The target is a Mog1p/PsbP-like protein from Microbotryomycetes: MSTSRPLYGGAITASVPANYVDASDLRQVPDTQEVFLAPDSDLSYIVEVLELVKDEQSEHDLDKAARFHFSSLAHDNSALSSTVSSVSTPSAAPKPSGPGLPIVQGPTVLTGTQTVSKFNRPASEADTVLIQLALWRIPQRDADVTLCVNFPVRMGETGEERSADEARRVFEEAVRSFEIRDFGLFAGGEAA

The starting design is a minibinder of 94 residues: GLLAIEPEEDGNVTTYRFYFSPDNDEFYDENGVNVTLVEATIEDDEDGDTSNVRMSIYDADGNLLSERSKDIPKERAHSIAFRVVFIPPGGLFR

This is the structural model for those sequences.
């Protein structure tokens, strides 16, 4: 059962399955990240607070901004290949989150795959990782927020059909429930 | 970078040592502390469904920066230990 979880001390809330392992229970993770790992599959759930990508093409194009972040993930993962399958942007214009609050653009939803070889494995043993990425942009706070649900798939693994379905359901519920409750989280974008 | 991964087994306890170059600029935590060794110790419960995973993280001088543990489903404990060290995307050890 997924429950709304406080992220970043409650500044963001989103649904996370109650039995997912919080990686910070095992080691320090960067303050900009919240990382959860499924206990019964290779599924991971990662939220990141990032500086707004200001590349000229990305600044005014939600599709290109999501693709930029996906490409940045490929570099971080040292991916052997990276492929975008779909990108979906909201059809409605963004609205202020409330009186006196910033406009939040998105979410832009990107689905793709990356081929990743880690743990000193040869490239022939690389995993294909299914990645679902959601991007919210808060230009007034110089911030991008990403939420990814990652599912590595190996050829010949048939018993993981439920994990792929779980990945979709977890991602959809996370995106639906996502809420920024305290824009002070993005203090770097405020006047000093 | 990652220099080596050294496994060690002693009965129901497996230890993985992940060694990183002490002079690299790539493997720092957000506080600027250079991480040179991560030690993942996995102790299987012979009759239970879980293993205890303990992560010990050290700097170049051998100081312990963090030590935390959690019980993890047995069949996933080794995978989760590795995944925690190399959390993509945007994990601590980029």
């Amino acid at each position: 059962m997924s429950t709304s979880r406080p992220l970043y001390g409650g500044a963001i809330t989103a649904s996370v399955p109650a039995n997912y392992v919080d990686a910070s229970d095992l080691r320090q993770v960067p303050d900009t990240q919240e990382v959860f790992l499924a206990p019964d599959s290779d599924l991971s759930y990662i939220v990141e607070v990032l500086e707004l990508v200001k590349d000229e093409q990305s600044e005014h194009d939600l599709d290109k901004a999501a693709r930029f972040h996906f490409s940045s993930l490929a570099h971080d993962n040292s991916a052997l290949s990276s492929t975008v399958s779909s990108v979906s942007t909201p059809s409605a214009a963004p609205k202020p989150s409330g009186p006196g609050l910033p406009i939040v653009q998105g979410p832009t939803v990107l689905t793709g795959t990356q081929t990743v070889s880690k743990f000193n494995r040869p490239a022939s043993e690389a995993d294909t990782v299914l990645i679902q990425l959601a991007l919210w942009r808060i230009p007034q706070r110089d911030a991008d927020v990403t939420l990814c649900v990652n599912f590595p798939v190996r050829m010949g693994e048939t018993g993981e059909e439920r994990s792929a379905d779980e990945a979709r359901r977890v991602f959809e519920e996370a995106v639906r429930s996502f809420e920024i409750r305290d824009f002070g989280l993005f203090a770097g974008g405020e006047a000093a | 970078g990652l220099l080596a991964i050294e496994p060690e087994e002693d009965g129901n306890v497996t230890t993985y040592r992940f060694y990183f170059s002490p002079d690299n600029d790539e493997f720092y935590d957000e506080n600027g502390v250079n991480v040179t060794l991560v030690e993942a110790t996995i102790e299987d419960d012979e009759d239970g469904d879980t293993s205890n995973v303990r992560m010990s993280i050290y700097d170049a001088d051998g100081n312990l920066l963090s030590e935390r543990s959690k019980d993890i489903p047995k069949e996933r404990a080794h995978s989760i230990a590795f995944r925690v060290v190399f959390i993509p995307p945007g994990g601590l050890f980029r």

The site on the target includes a short helix (S24 to L26) followed by R27 and Q28, the nonpolar side chains of V21, V35 and L37, an acidic loop from A38 to D42, and another loop bearing F119. Nothing here is measured in a laboratory: the structures are computed, and each effect is judged from the predicted interface. Every mutant is compared with the best design so far, called the parent sequence. Replaced residues always belong to the binder, and the partners they touch belong to the target.

The first mutant combines M55F, in strand 4, with R83I, in the helix. M55 rests on L26, while R83 touches L37 and D42 and hydrogen-bonds to the backbone of S41 and L43. The mutant is predicted to bind worse. F55 still meets L26, but I83 keeps only L37. A likely cost is that isoleucine's side chain cannot hydrogen-bond to the acidic loop.

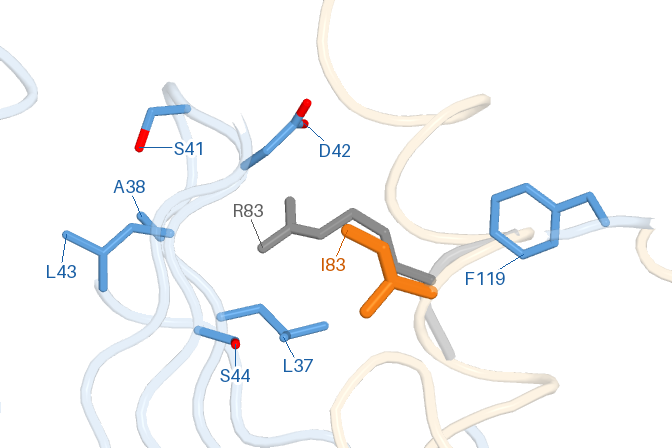
R83I, with the old side chain gray, the new one orange, and target residues including L37, S41 and D42 blue. Throughout, dashed lines are the polar contacts of just the one model drawn; the text counts only contacts that most of the models share.

In the pair E30I and V84E, loop residue E30 has no lasting partner, whereas helix residue V84 lies against L26 and R27 and bonds to R27 through its backbone. Predicted binding is worse. I30 reaches Q28, and E84 adds A23, L37 and a salt bridge to R27, which may not repay the cost of placing a charge among nonpolar groups.

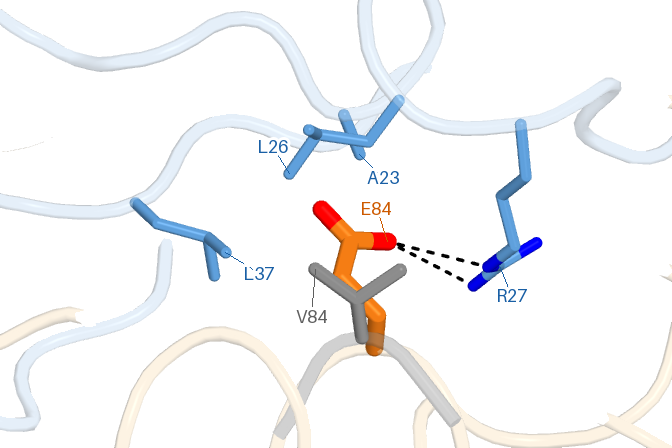
V84E beside target residues A23, L26, R27 and L37.

I80F and R83Q both alter the helix, where I80 only grazes L26 and L37 to P39, and R83 bonds to the acidic loop. The mutant is predicted to bind about as well. F80 meets V21, L26 and L37, and Q83 bonds to the D42 backbone, but losses elsewhere, including binder V53 against target L26, may offset any gain.

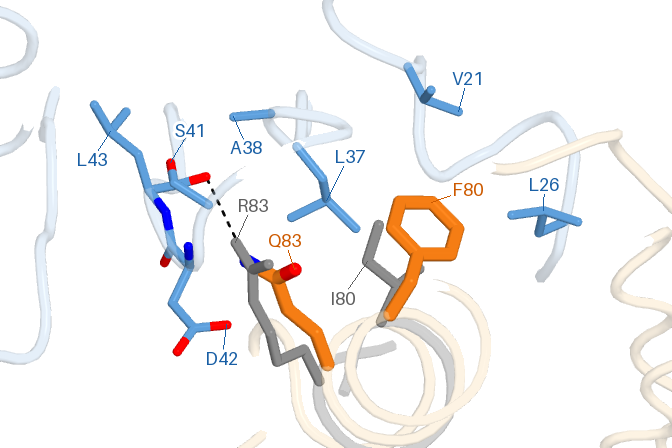
I80F and R83Q with target residues V21, L26, L37 and D42.

Also in the helix, R76D replaces a residue lying against P39 and D40, and S79R one without a regular partner. This mutant is predicted to bind better and becomes the parent sequence. D76 keeps P39, while R79 touches D40 and forms a salt bridge with D42. Elsewhere, binder F20 and E26 gain target F119, and binder F27 gains target R27. The benefit may come from relocating the positive charge, from these wider adjustments, or both.

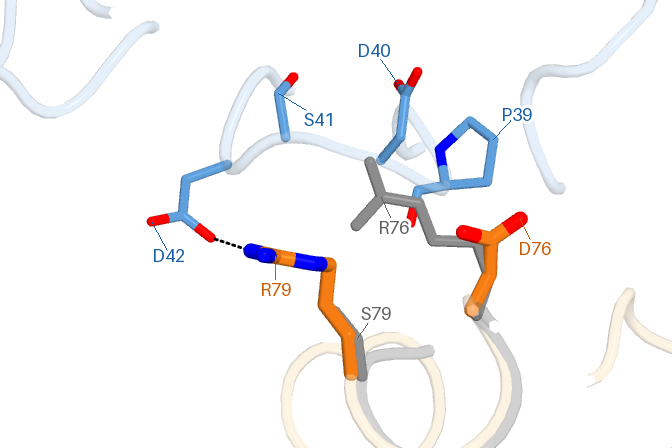
R76D and S79R near target residues P39 to D42, with the old binder laid onto the new pose.

F27W enlarges a loop residue resting on R27, and S66H a strand 5 residue that brushes Q28. Predicted binding is essentially unchanged. W27 keeps the same partner, and H66 engages Q28 while binder R68 loses target R27 and Q28, suggesting that contacts are merely traded.

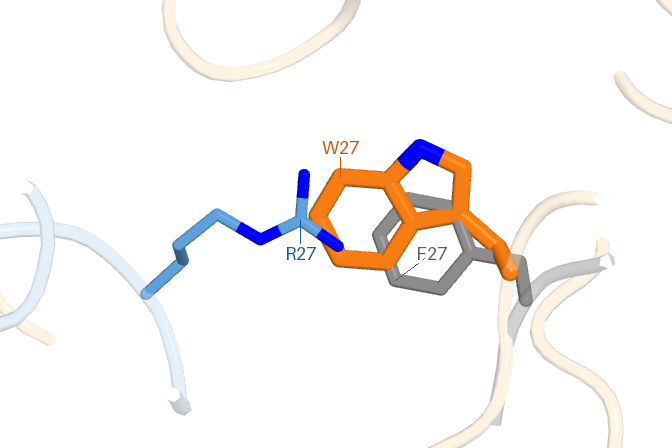
F27W beside the target's R27.

Next come R68K and R79S. In strand 5, R68 lies along D25 to Q28 and bonds to the S24 backbone; R79 holds the salt bridge to D42. The mutant is predicted to bind much like the parent sequence. K68 preserves all but the Q28 contact, while S79 only skims P39. The salt bridge thus appears dispensable, at least in this combination.

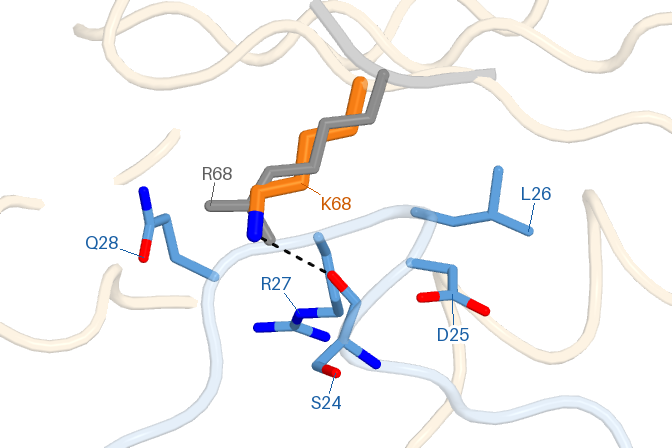
R68K alongside target residues S24 to Q28.

R68F changes the same arginine and is paired with I80F, whose isoleucine now touches V21 and P39. This combination is predicted to bind far worse. F68 still covers D25 to Q28 but loses the hydrogen bond, and F80 adds L26 and L37 as binder V53 loses target L26. Since I80F was tolerated earlier, two new rings around L26 may be too much together.

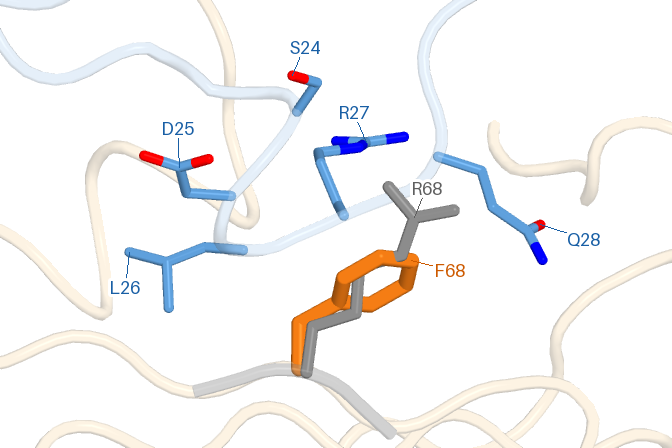
R68F alongside target residues S24 to Q28.

I57Y alters a strand 4 residue that scarcely reaches R27, and I87T a loop residue seated on V35 and L37. Binding is predicted to be better, and both replacements are carried forward. Y57 lies against L26 and R27 and hydrogen-bonds to the L26 backbone, while T87 only brushes R27 and S44. Tyrosine's reach and hydroxyl offer a plausible explanation, although neither replacement is tested alone.

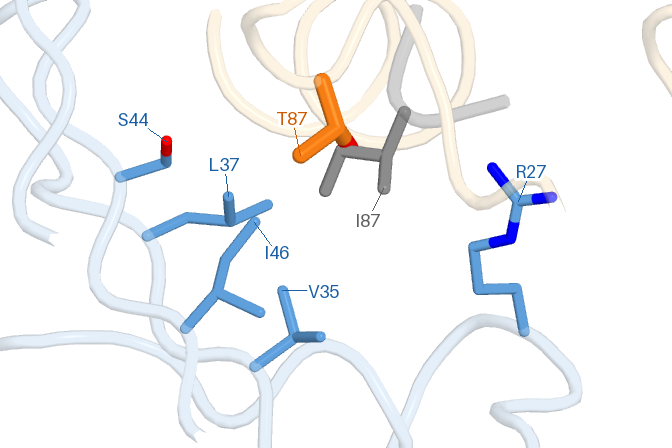
I87T among target residues R27, V35, L37 and S44, with the old binder laid onto the new pose.

F20V shrinks a strand 2 residue touching F119, while P88W enlarges a loop residue at the fringe of S44, I46 and N150. The prediction hardly moves. V20 still reaches F119 and W88 finds R27, so position 20 seems not to require a ring.

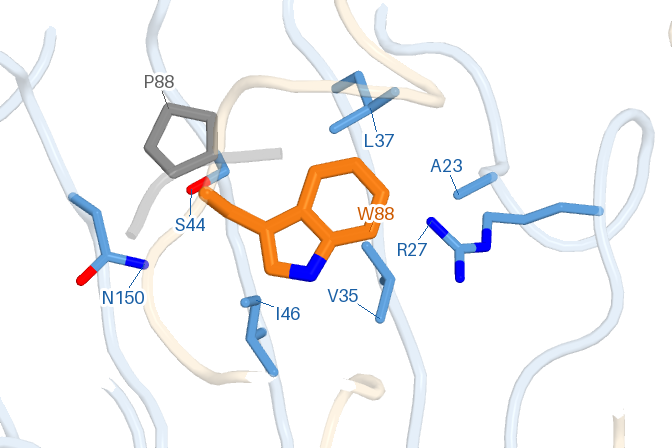
P88W with target residues R27, S44, I46 and N150.

R68F returns, now with S51A in strand 4. S51 has no consistent partner, while R68 bonds to the backbone of S24 and R27. This mutant is predicted to bind about equally well. A51 stays out of contact, and F68 covers D25 to Q28 without those bonds. The earlier large loss therefore probably depends on the accompanying I80F or on the different parent sequence.

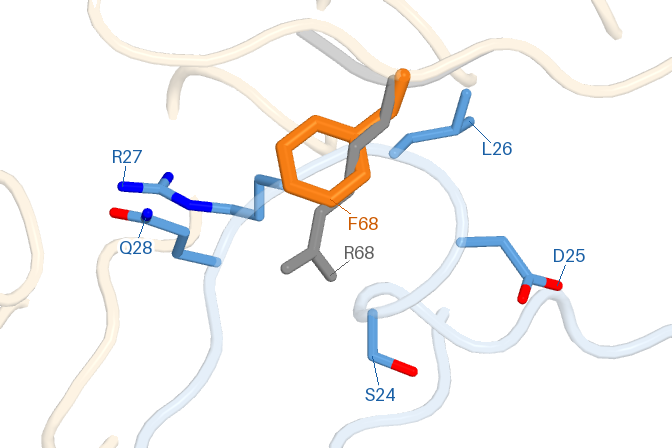
R68F with the target's S24, D25, L26, R27 and Q28.

E30K is combined with R83Q. E30 now touches Q28 and bonds to it through its backbone, and R83 bonds to the backbone of A38 and S41 to L43. The mutant is predicted to bind better and becomes the parent sequence. K30 keeps the same contacts, Q83 retains only D42, and binder T87 gains target L37. The contacts do not readily explain the improvement, since hydrogen bonds are lost.

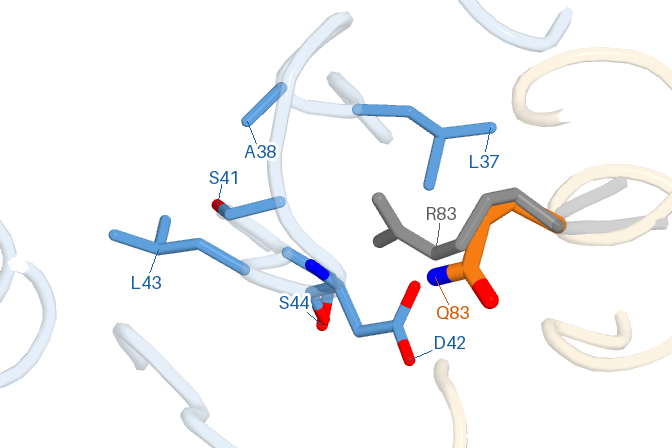
R83Q near target residues L37, A38 and S41 to S44.

V84L lengthens the helix residue against L26 and R27, and F93V shortens a tail residue with no settled contact. Predicted binding worsens. L84 adds A23 and L37, V93 grazes P30, and binder V53 loses target L26. Leucine may be too bulky to preserve the surrounding fit.

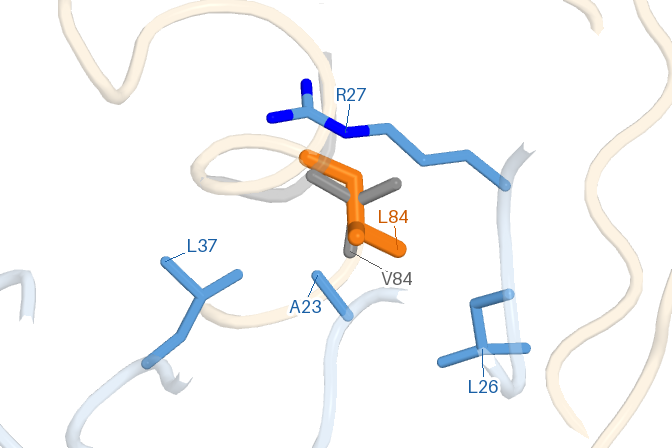
V84L among target residues A23, L26, R27 and L37.

F20Y adds a hydroxyl to the ring touching F119, and V85F enlarges a helix residue lightly brushing R27 and F119. The result is predicted to bind far worse. Neither new ring holds a target contact, and binder E26 and F27 also lose target F119. The extra bulk probably disturbs the whole cluster around that residue.

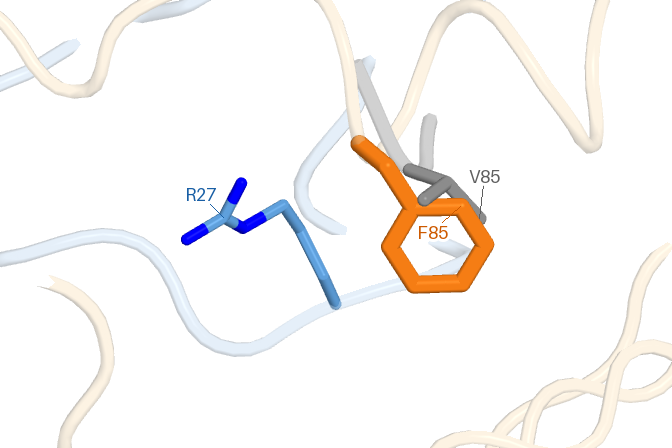
V85F near the target's R27.

Q83I and V84R replace helix neighbours, one bonded to D42 and the other resting on L26 and R27. Far worse binding is predicted. The binder cannot be placed reliably, so its new contacts are unknown. Still, the result fits the earlier losses in mutants with isoleucine at 83 or a charge at 84.

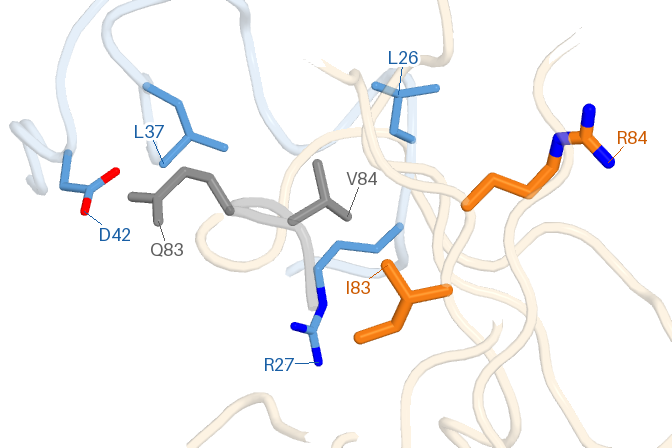
Q83I and V84R with target residues L26, R27, L37 and D42, the mutant laid onto the earlier design's pose.

E26V and P89Y both fall in loops. E26 touches F119 and bonds to its backbone, whereas P89 has no stable partner. The mutant is predicted to bind worse. Y89 meets V116, V129, N150 and P152 and bonds to D127, but V26 loses contact. The new patch apparently fails to make up for the loss at F119.

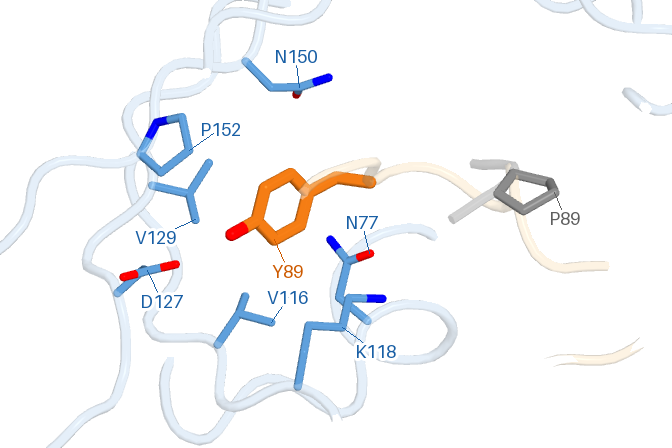
P89Y with target residues V116, D127, V129, N150 and P152, the old binder laid onto the new pose.

F27W is paired with P88Q. F27 now touches both R27 and F119, and P88 just reaches K118. Predicted binding stays level. W27 keeps both partners and the Q88 backbone bonds to S44 and N150, perhaps balancing the loss of binder E26's bond to target F119.

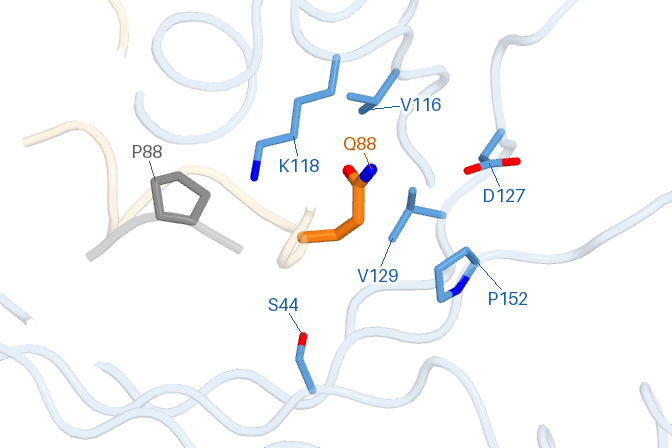
P88Q near target residues S44, V116 and K118, with the old binder laid onto the new pose.

The best design, predicted to bind far better than the start, carries E30K, I57Y, R76D, S79R, R83Q and I87T: GLLAIEPEEDGNVTTYRFYFSPDNDEFYDKNGVNVTLVEATIEDDEDGDTSNVRMSYYDADGNLLSERSKDIPKEDAHRIAFQVVFTPPGGLFR

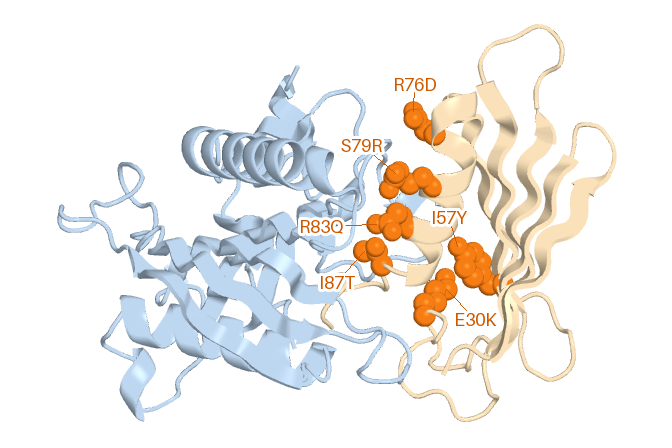
The final complex, with the target pale blue, the binder pale orange, and side chains that differ from the start as orange spheres.

Against this target, the predictions favor a binder that surrounds the target's L26 with modest nonpolar side chains at 53, 55 and 84, and bonds to the nearby backbone through Y57 and the main chain of V84. Binder position 68 accepts arginine, lysine or, in some settings, phenylalanine. Facing the target's acidic loop, they favor a polar side chain at 83, with glutamine doing best alongside K30, and the pairing of D76 with R79, although the salt bridge seems optional. The target's F119 is best served by a nonpolar residue at binder position 20, glutamate at 26 and an aromatic ring at 27.

Because the replacements come in pairs, the cautions are inferences. The predictions disfavor charge or extra bulk at 84, isoleucine at 83, rings at both 68 and 80, and changes that loosen the cluster around the target's F119, even when they add contacts elsewhere.